User: What chemical problem does this site on bacterial PurS, a subunit of phosphoribosylformylglycinamidine synthase, pose for an antibody?

Expert: It mixes glutamates and lysines with hydrophobic patches across strands, loops and a helix. A binder must cover the greasy parts without leaving buried charges or backbone groups unpartnered. All structures and binding effects here are computed, not measured.

User: The target sequence is: MKVKVFVKLKEGVLDPQGQTILGSIGRMGYDFATEVRVGKFFEIEVKDKSCEKELEKISADLLSNPIIEEYSIEFVD

The starting antibody Fv, numbered sequentially along each chain, is: VH: QVQLVQSGAEVKKPGASVKVSCKASGYTFTSTDMHWVRQAPGQGLEWIGKIDPHFDITHFNQKFEDRATLTVDRSTSTVYMELSSLRSEDTAVYYCAKSDIWNRMYWGQGTTVTVSS VL: DIQMTQSPSSLSASVGDRVTITCRTSGNIGNTLAWYQQKPGKAPKLLIYNAASLADAVPSRFSGSGSGTDYTLTISSLQPEDFATYYCQHRGYLSSTFGGGTKVEIK

Structure prediction before any mutation:
Amino acid sequence: MKVKVFVKLKEGVLDPQGQTILGSIGRMGYDFATEVRVGKFFEIEVKDKSCEKELEKISADLLSNPIIEEYSIEFVD
Amino acid sequence: QVQLVQSGAEVKKPGASVKVSCKASGYTFTSTDMHWVRQAPGQGLEWIGKIDPHFDITHFNQKFEDRATLTVDRSTSTVYMELSSLRSEDTAVYYCAKSDIWNRMYWGQGTTVTVSS
Amino acid sequence: DIQMTQSPSSLSASVGDRVTITCRTSGNIGNTLAWYQQKPGKAPKLLIYNAASLADAVPSRFSGSGSGTDYTLTISSLQPEDFATYYCQHRGYLSSTFGGGTKVEIK
């Protein structure tokens, strides 16, 4: 069983990496992009769904910085 | 699916306090912030504040800083908004609201608070 | 807290018209701006986030533009279902502010 944990910056948090990428797209001569926000995700193989509470703790304490980030946990298949 | 279910309508006298609940379901409660917004009859939207339900960190509109309190009960996935020293101008529909990391918005059904003498 | 000045406060328009609503902020908000549509008795519906990003299931006739302190919502060809009140919102990390609203009415 696969779990995906997606992590993104909270609203209003500055994203310098996203801004740098947006600028680079423009320097390549392209004008289609208006915003870039960088995030991360983790694919975790688990035995079954009984680990939901532990995954919540890991997501908050290890995989993200809850001061500036939010997350979403999705069980796949 | 994400659902935000609020407590029922309240009638209060000036000077009293009101506590509105917002019960969340369909997502990991502590993964995203919860916001409170109000709308007085015939008026615009007004942001009250937000709470990070993981650390209980709060931020408020300066207007409400001295009167509003946001708390959570993680065991019931519920956020509470308390507004003290009520005035007639506080008569409004109060909403809890959140977005997710995919920028989808979810709103509670609203709670009407009426402040009258 | 950021102050939000939304204009006009109301407008009258016909189906098919191009409608433009503006939102000016008291300080640079770095595109942390959203637009909402609200119909009577309903919660607001998100149209635009991050100044120009179209929210899910929102028709392409809606667009957002602007930067810094000046932002615009455009409806390229007004439809009967677009008669509503529109709000801008600054979505800051420490605080948030809504604009005063723009009521779009049928002419």

Heavy S31 packs against target Y71 and hydrogen-bonds to its backbone, while light T32 grazes target G12. What happens to binding with heavy S31F/light T32N?

Expert: Predicted binding drops sharply, and no reliable pose emerges. Phenylalanine may crowd the close backbone pairing, but this design cannot separate the two mutations.

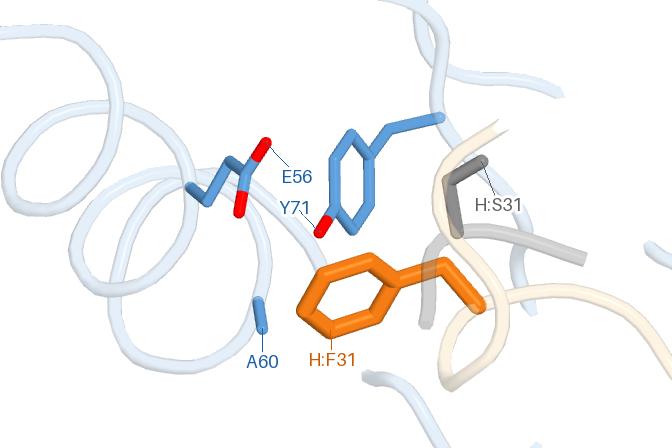
Heavy S31F near target E56, A60 and Y71, with the old side chain gray, the new one orange and target residues blue. Dashes in these pictures mark polar contacts in a single prediction; some don't hold up in repeat predictions, and the text doesn't count them.

User: Does heavy S31M alone, at that same contact with target Y71, improve or worsen binding?

Expert: It greatly worsens predicted binding, again leaving the pose uncertain. Methionine is flexible but longer than serine and has no hydroxyl, so size or polarity probably matters here.

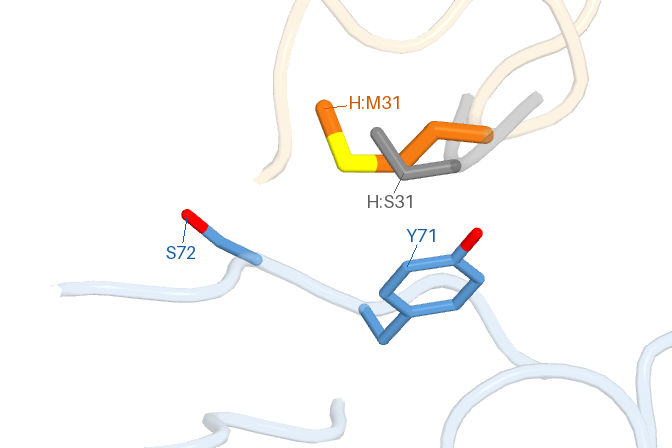
Heavy S31M beside target Y71 and S72.

User: Light T32 only brushes target G12, and light S53 has no lasting contact. Is light T32N/S53T better, worse or the same as the parent?

Expert: Better, by prediction, and it becomes the parent. Light N32 still just brushes G12 and light T53 makes no stable contact, so the contacts don't explain the gain.

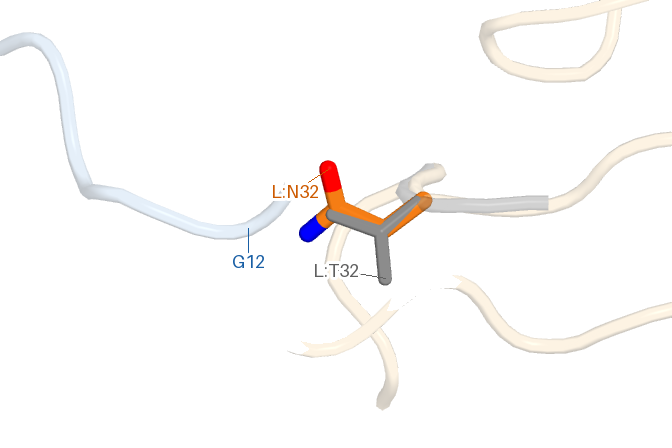
Light T32N near target G12.

User: Heavy F55 rests on target P66 and I67, and light R91 forms a salt bridge with target E11. Does heavy F55T/light R91F help or harm?

Expert: It harms predicted binding badly, with no dependable pose. The pair removes an aromatic contact and a charge partner together, and either loss could be responsible.

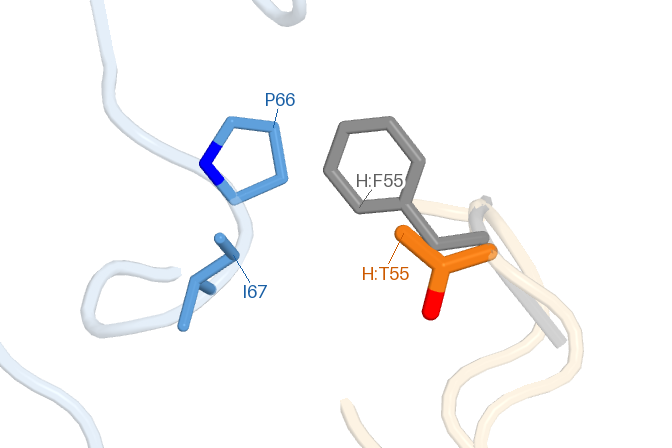
Heavy F55T laid onto the parent's pose, near target P66 and I67.

User: Heavy S31 pairs with target Y71, and heavy T32 lies against target E70. Would heavy S31N/T32H be a stronger or weaker candidate?

Expert: Far weaker, it seems, with no convincing predicted pose. Both replacements are polar but larger, which suggests little spare room along this strand.

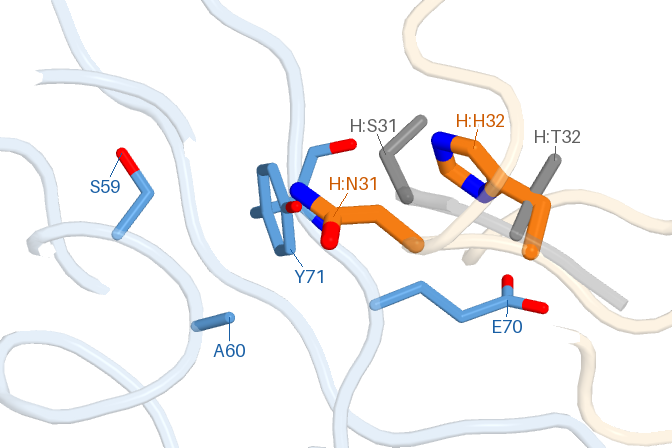
Heavy S31N/T32H laid onto the parent's pose, near target E70 and Y71.

User: Heavy I57 grazes target I67. Heavy I101 contacts target F6, K8, E70, Y71 and S72, and hydrogen-bonds to K8 through its backbone. After heavy I57L/I101V, does binding go down?

Expert: No, predicted binding stays about level, and the parent is kept. Heavy L57 drifts from I67, and heavy V101 loses F6 and the K8 bond. Hydrogen bonds from heavy T30 to target Y71 and heavy D33 to target E70 also go. Heavy N103 now bonds to K8 and heavy D33 no longer crowds E70's like charge, which may compensate.

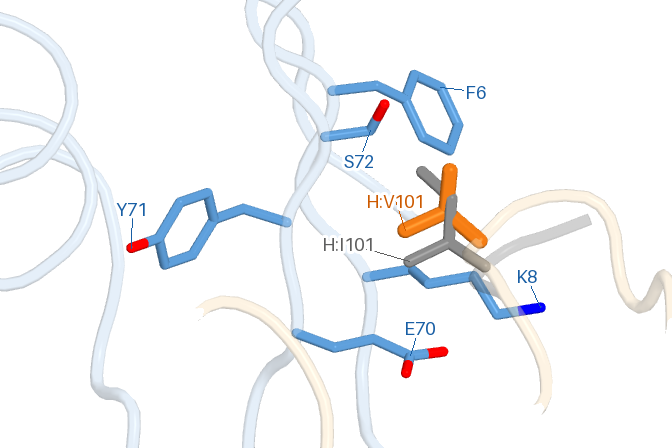
Heavy I101V among target F6, K8, E70, Y71 and S72.

User: Heavy S31 holds target Y71's backbone, and light R91 pairs with target E11. What does heavy S31P/light R91G do to binding?

Expert: Predicted binding falls steeply, and no trustworthy pose remains. Proline restricts the backbone and lacks its amide hydrogen, while glycine cannot make the salt bridge. Either might suffice.

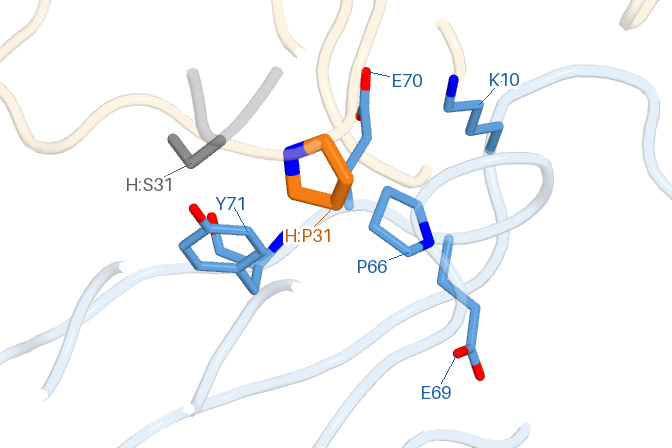
Heavy S31P laid onto the parent's pose, near target E69, E70 and Y71.

User: Light Y93 covers target G12 and V13 and hydrogen-bonds to the backbone of target I67. Does light Y93L improve or worsen binding?

Expert: It worsens it in the prediction. Leucine touches target K10 and V13 but cannot make the hydrogen bond. Heavy H54 gains a bond to target D61, yet heavy-chain packing on target K10, P66 and I67 thins. Tyrosine's ring and hydroxyl probably help seat neighboring loops.

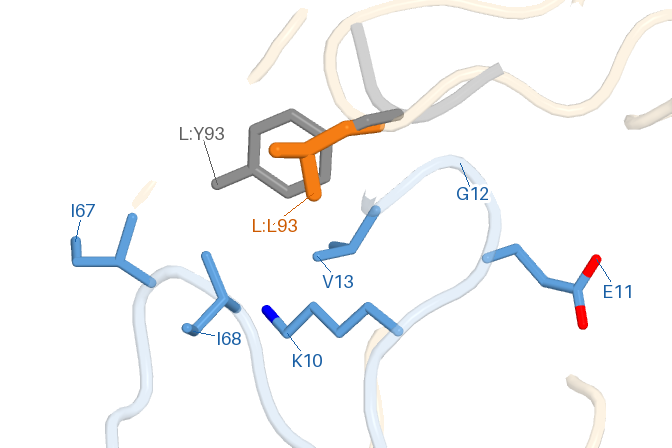
Light Y93L near target K10, G12, V13 and I67.

User: Heavy I57 only skims target I67. Is heavy I57L alone better, worse or the same?

Expert: The same, as predicted, so the parent stays. Leucine makes no lasting contact, and such a marginal touch probably costs little to lose.

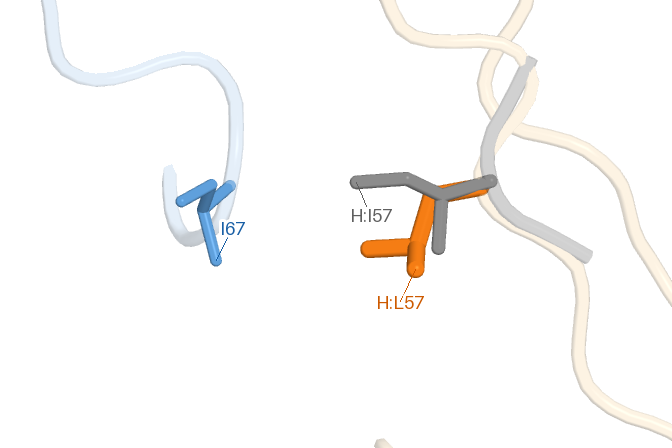
Heavy I57L near target I67.

User: Heavy H54 sits on target P66, and heavy I101 spans the strands around target F6, K8 and Y71. Does heavy H54Y/I101L help or harm?

Expert: It helps predicted binding and becomes the parent. Heavy Y54 keeps P66, packs against target A60 and hydrogen-bonds to target D61. Heavy L101 keeps the old contacts and adds target V7. Tyrosine's reach and leucine's different branching may both improve the fit, though neither is isolated.

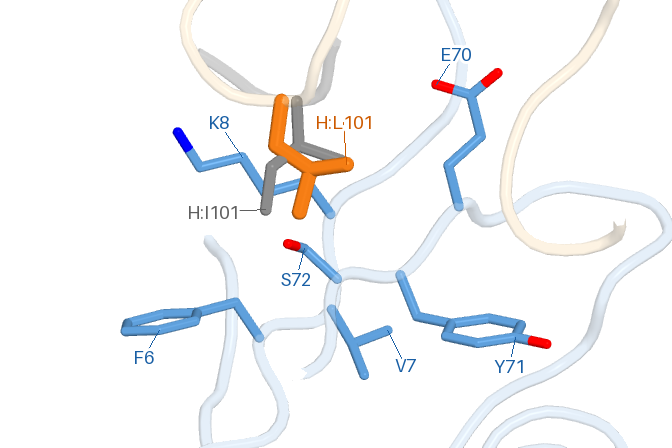
Heavy I101L among target F6, V7, K8, E70, Y71 and S72.

User: Heavy Y54 contacts target A60, D61 and P66, while heavy S99 brushes target E11. Would heavy Y54M/S99R be stronger or weaker?

Expert: Much weaker, the prediction suggests. Heavy R99 forms salt bridges with target E11 and E70, but heavy M54 keeps only A60. Heavy D33 also stops packing on target K10, and heavy F55 on target I67. Added charge pairs apparently need not make up for lost fit.

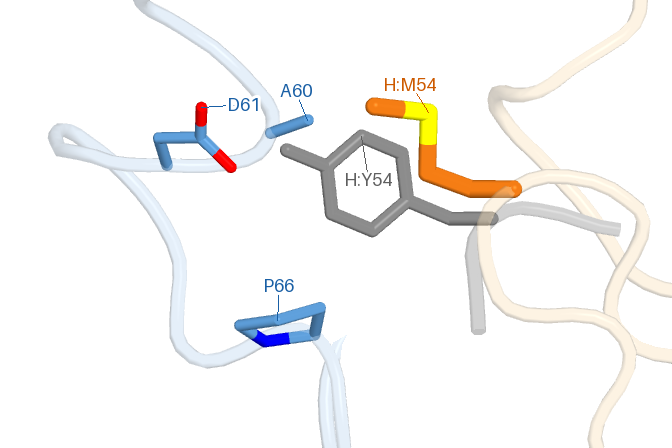
Heavy Y54M near target A60, D61 and P66.

User: Heavy S31 still pairs with target Y71. After heavy S31L, does binding go down?

Expert: Yes, predicted binding goes far down, without a credible pose. As with methionine, a larger hydrophobic side chain probably obstructs the backbone's approach.

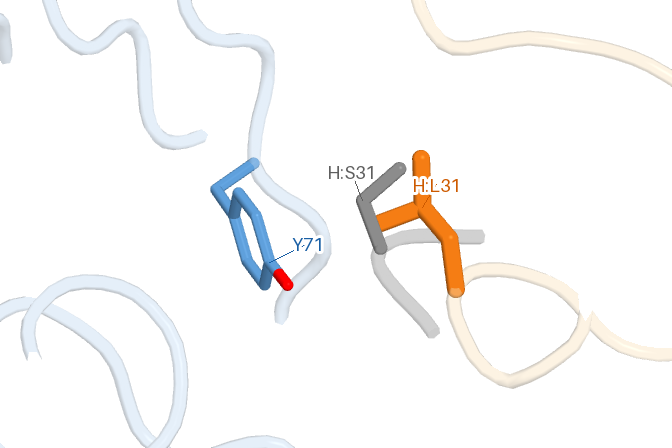
Heavy S31L beside target Y71.

User: Light R91 forms its salt bridge with target E11, and light G92 skims target E11 and G12. What happens with light R91S/G92Q?

Expert: Predicted binding decreases greatly, and the pose is unresolved. Serine gives up the charge, and glutamine may crowd the target loop, but their shares are unknown.

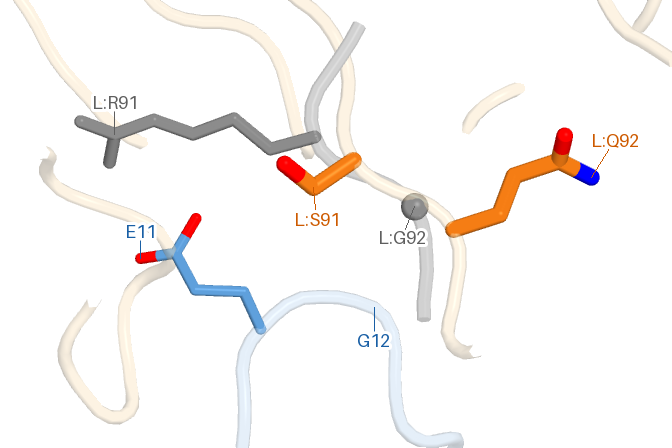
Light R91S/G92Q laid onto the parent's pose, near target E11 and G12.

User: Heavy D52 makes a salt bridge with target K10, and heavy I57 grazes target I67. Does heavy D52Y/I57L improve or worsen binding?

Expert: It improves predicted binding, and both mutations carry forward. Heavy Y52 packs against K10 and target P66, and heavy L57 now rests on I67. Heavy Y54 shifts from P66 toward target D61, and heavy D33 loses packing on K10 but keeps its salt bridge. With that charge still paired, a ring along the lysine's hydrocarbon stem may be worth more than a second acid. Heavy I57L was neutral in an earlier parent, which points toward tyrosine, though the two may cooperate.

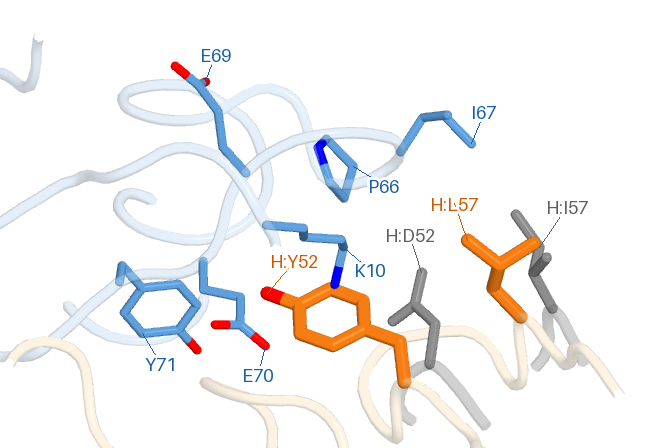
Heavy D52Y/I57L near target K10, P66 and I67.

User: Heavy L101 lies across the target strands around F6 and Y71, and light N50 touches target E35. Is heavy L101Q/light N50L better, worse or the same?

Expert: Far worse in the prediction, with no settled pose. A polar amide lands on a partly hydrophobic patch and a hydrophobic group beside a glutamate, so either could be mismatched.

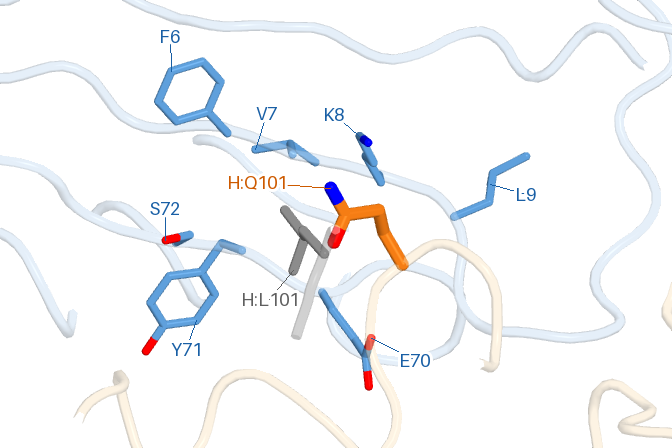
Heavy L101Q laid onto the parent's pose, near target F6, K8 and Y71.

User: Heavy F55 lies against target P66 and I67. Does heavy F55N help or harm?

Expert: It helps, by prediction, giving a new parent. Asparagine only brushes those residues, while heavy Y54 regains P66. With heavy Y52 and L57 already covering this patch, removing a ring may let the loop settle. The earlier heavy F55T had different neighbors and came with a light R91 mutation.

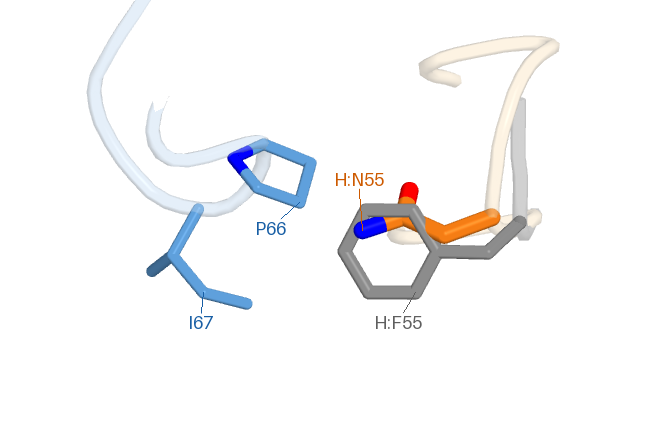
Heavy F55N near target P66 and I67.

User: Heavy T30 hydrogen-bonds to target Y71, and light R91 pairs with target E11. Would heavy T30M/light R91T be stronger or weaker?

Expert: Weaker, it seems from the prediction. Heavy M30 just grazes Y71, and light T91 touches E11 without a salt bridge. Light N50 and A52 also leave target E35 and T34. Losing two polar links probably loosens the fit.

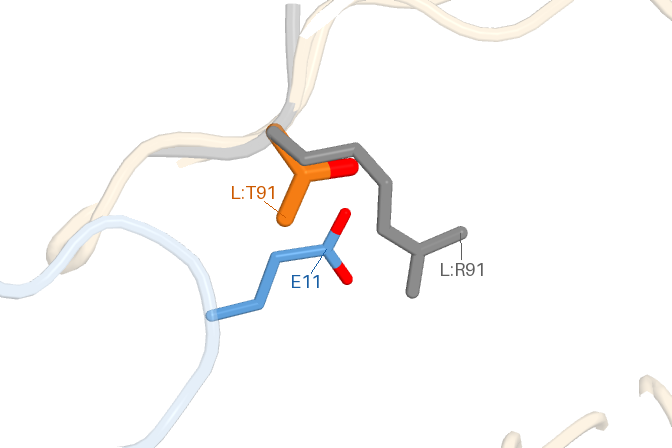
Light R91T beside target E11.

User: Heavy T28 rests on target E56 and Y71, and light R91 pairs with target E11. After heavy T28R/light R91E, does binding go down?

Expert: Yes, predicted binding drops heavily, with no reliable pose. Glutamate would face E11 with a like charge, although the bulky heavy R28 may also contribute.

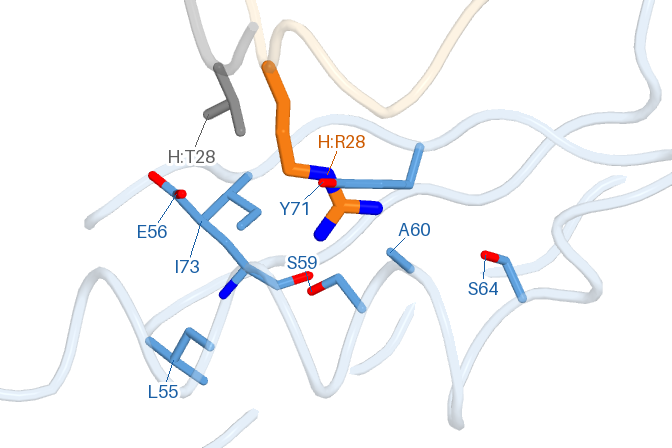
Heavy T28R laid onto the parent's pose, near target E56, A60 and Y71.

User: Which design is best overall?

Expert: The one carrying heavy D52Y/H54Y/F55N/I57L/I101L and light T32N/S53T. It is predicted to bind far better than the start, with a confidently modelled interface.

Its sequence is: VH: QVQLVQSGAEVKKPGASVKVSCKASGYTFTSTDMHWVRQAPGQGLEWIGKIYPYNDLTHFNQKFEDRATLTVDRSTSTVYMELSSLRSEDTAVYYCAKSDLWNRMYWGQGTTVTVSS VL: DIQMTQSPSSLSASVGDRVTITCRTSGNIGNNLAWYQQKPGKAPKLLIYNAATLADAVPSRFSGSGSGTDYTLTISSLQPEDFATYYCQHRGYLSSTFGGGTKVEIK

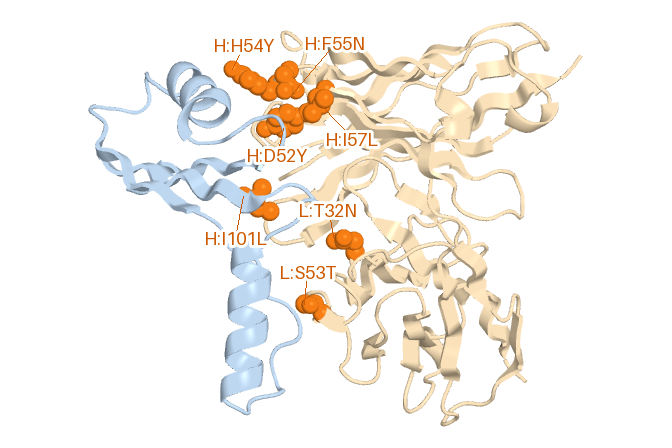
The final complex, with the target pale blue, the binder pale orange and side chains that differ from the start as orange spheres.

User: What does this target want from a binder?

Expert: The predictions favor small polar residues along the target's E70 and Y71 strand, especially serine at heavy 31, with threonines on either side. Heavy 101 suits an aliphatic side chain, next to heavy W102 on target F6.

Around target K10, they favor an acid at heavy 33 and tyrosine at heavy 52. Tyrosine at heavy 54 reaches target D61 and P66, leucine at heavy 57 covers target I67, and heavy 55 then does better as asparagine than phenylalanine.

In the light chain, they favor Y93 for its packing and its bond to the target backbone, and R91 opposite target E11. Every design replacing that arginine fares worse, though each also carries another mutation.

They argue against bulk at heavy 31 and losing the light Y93 hydrogen bond. More tentatively, they argue against a polar residue at heavy 101, an acid facing target E11, and trading close packing for extra salt bridges.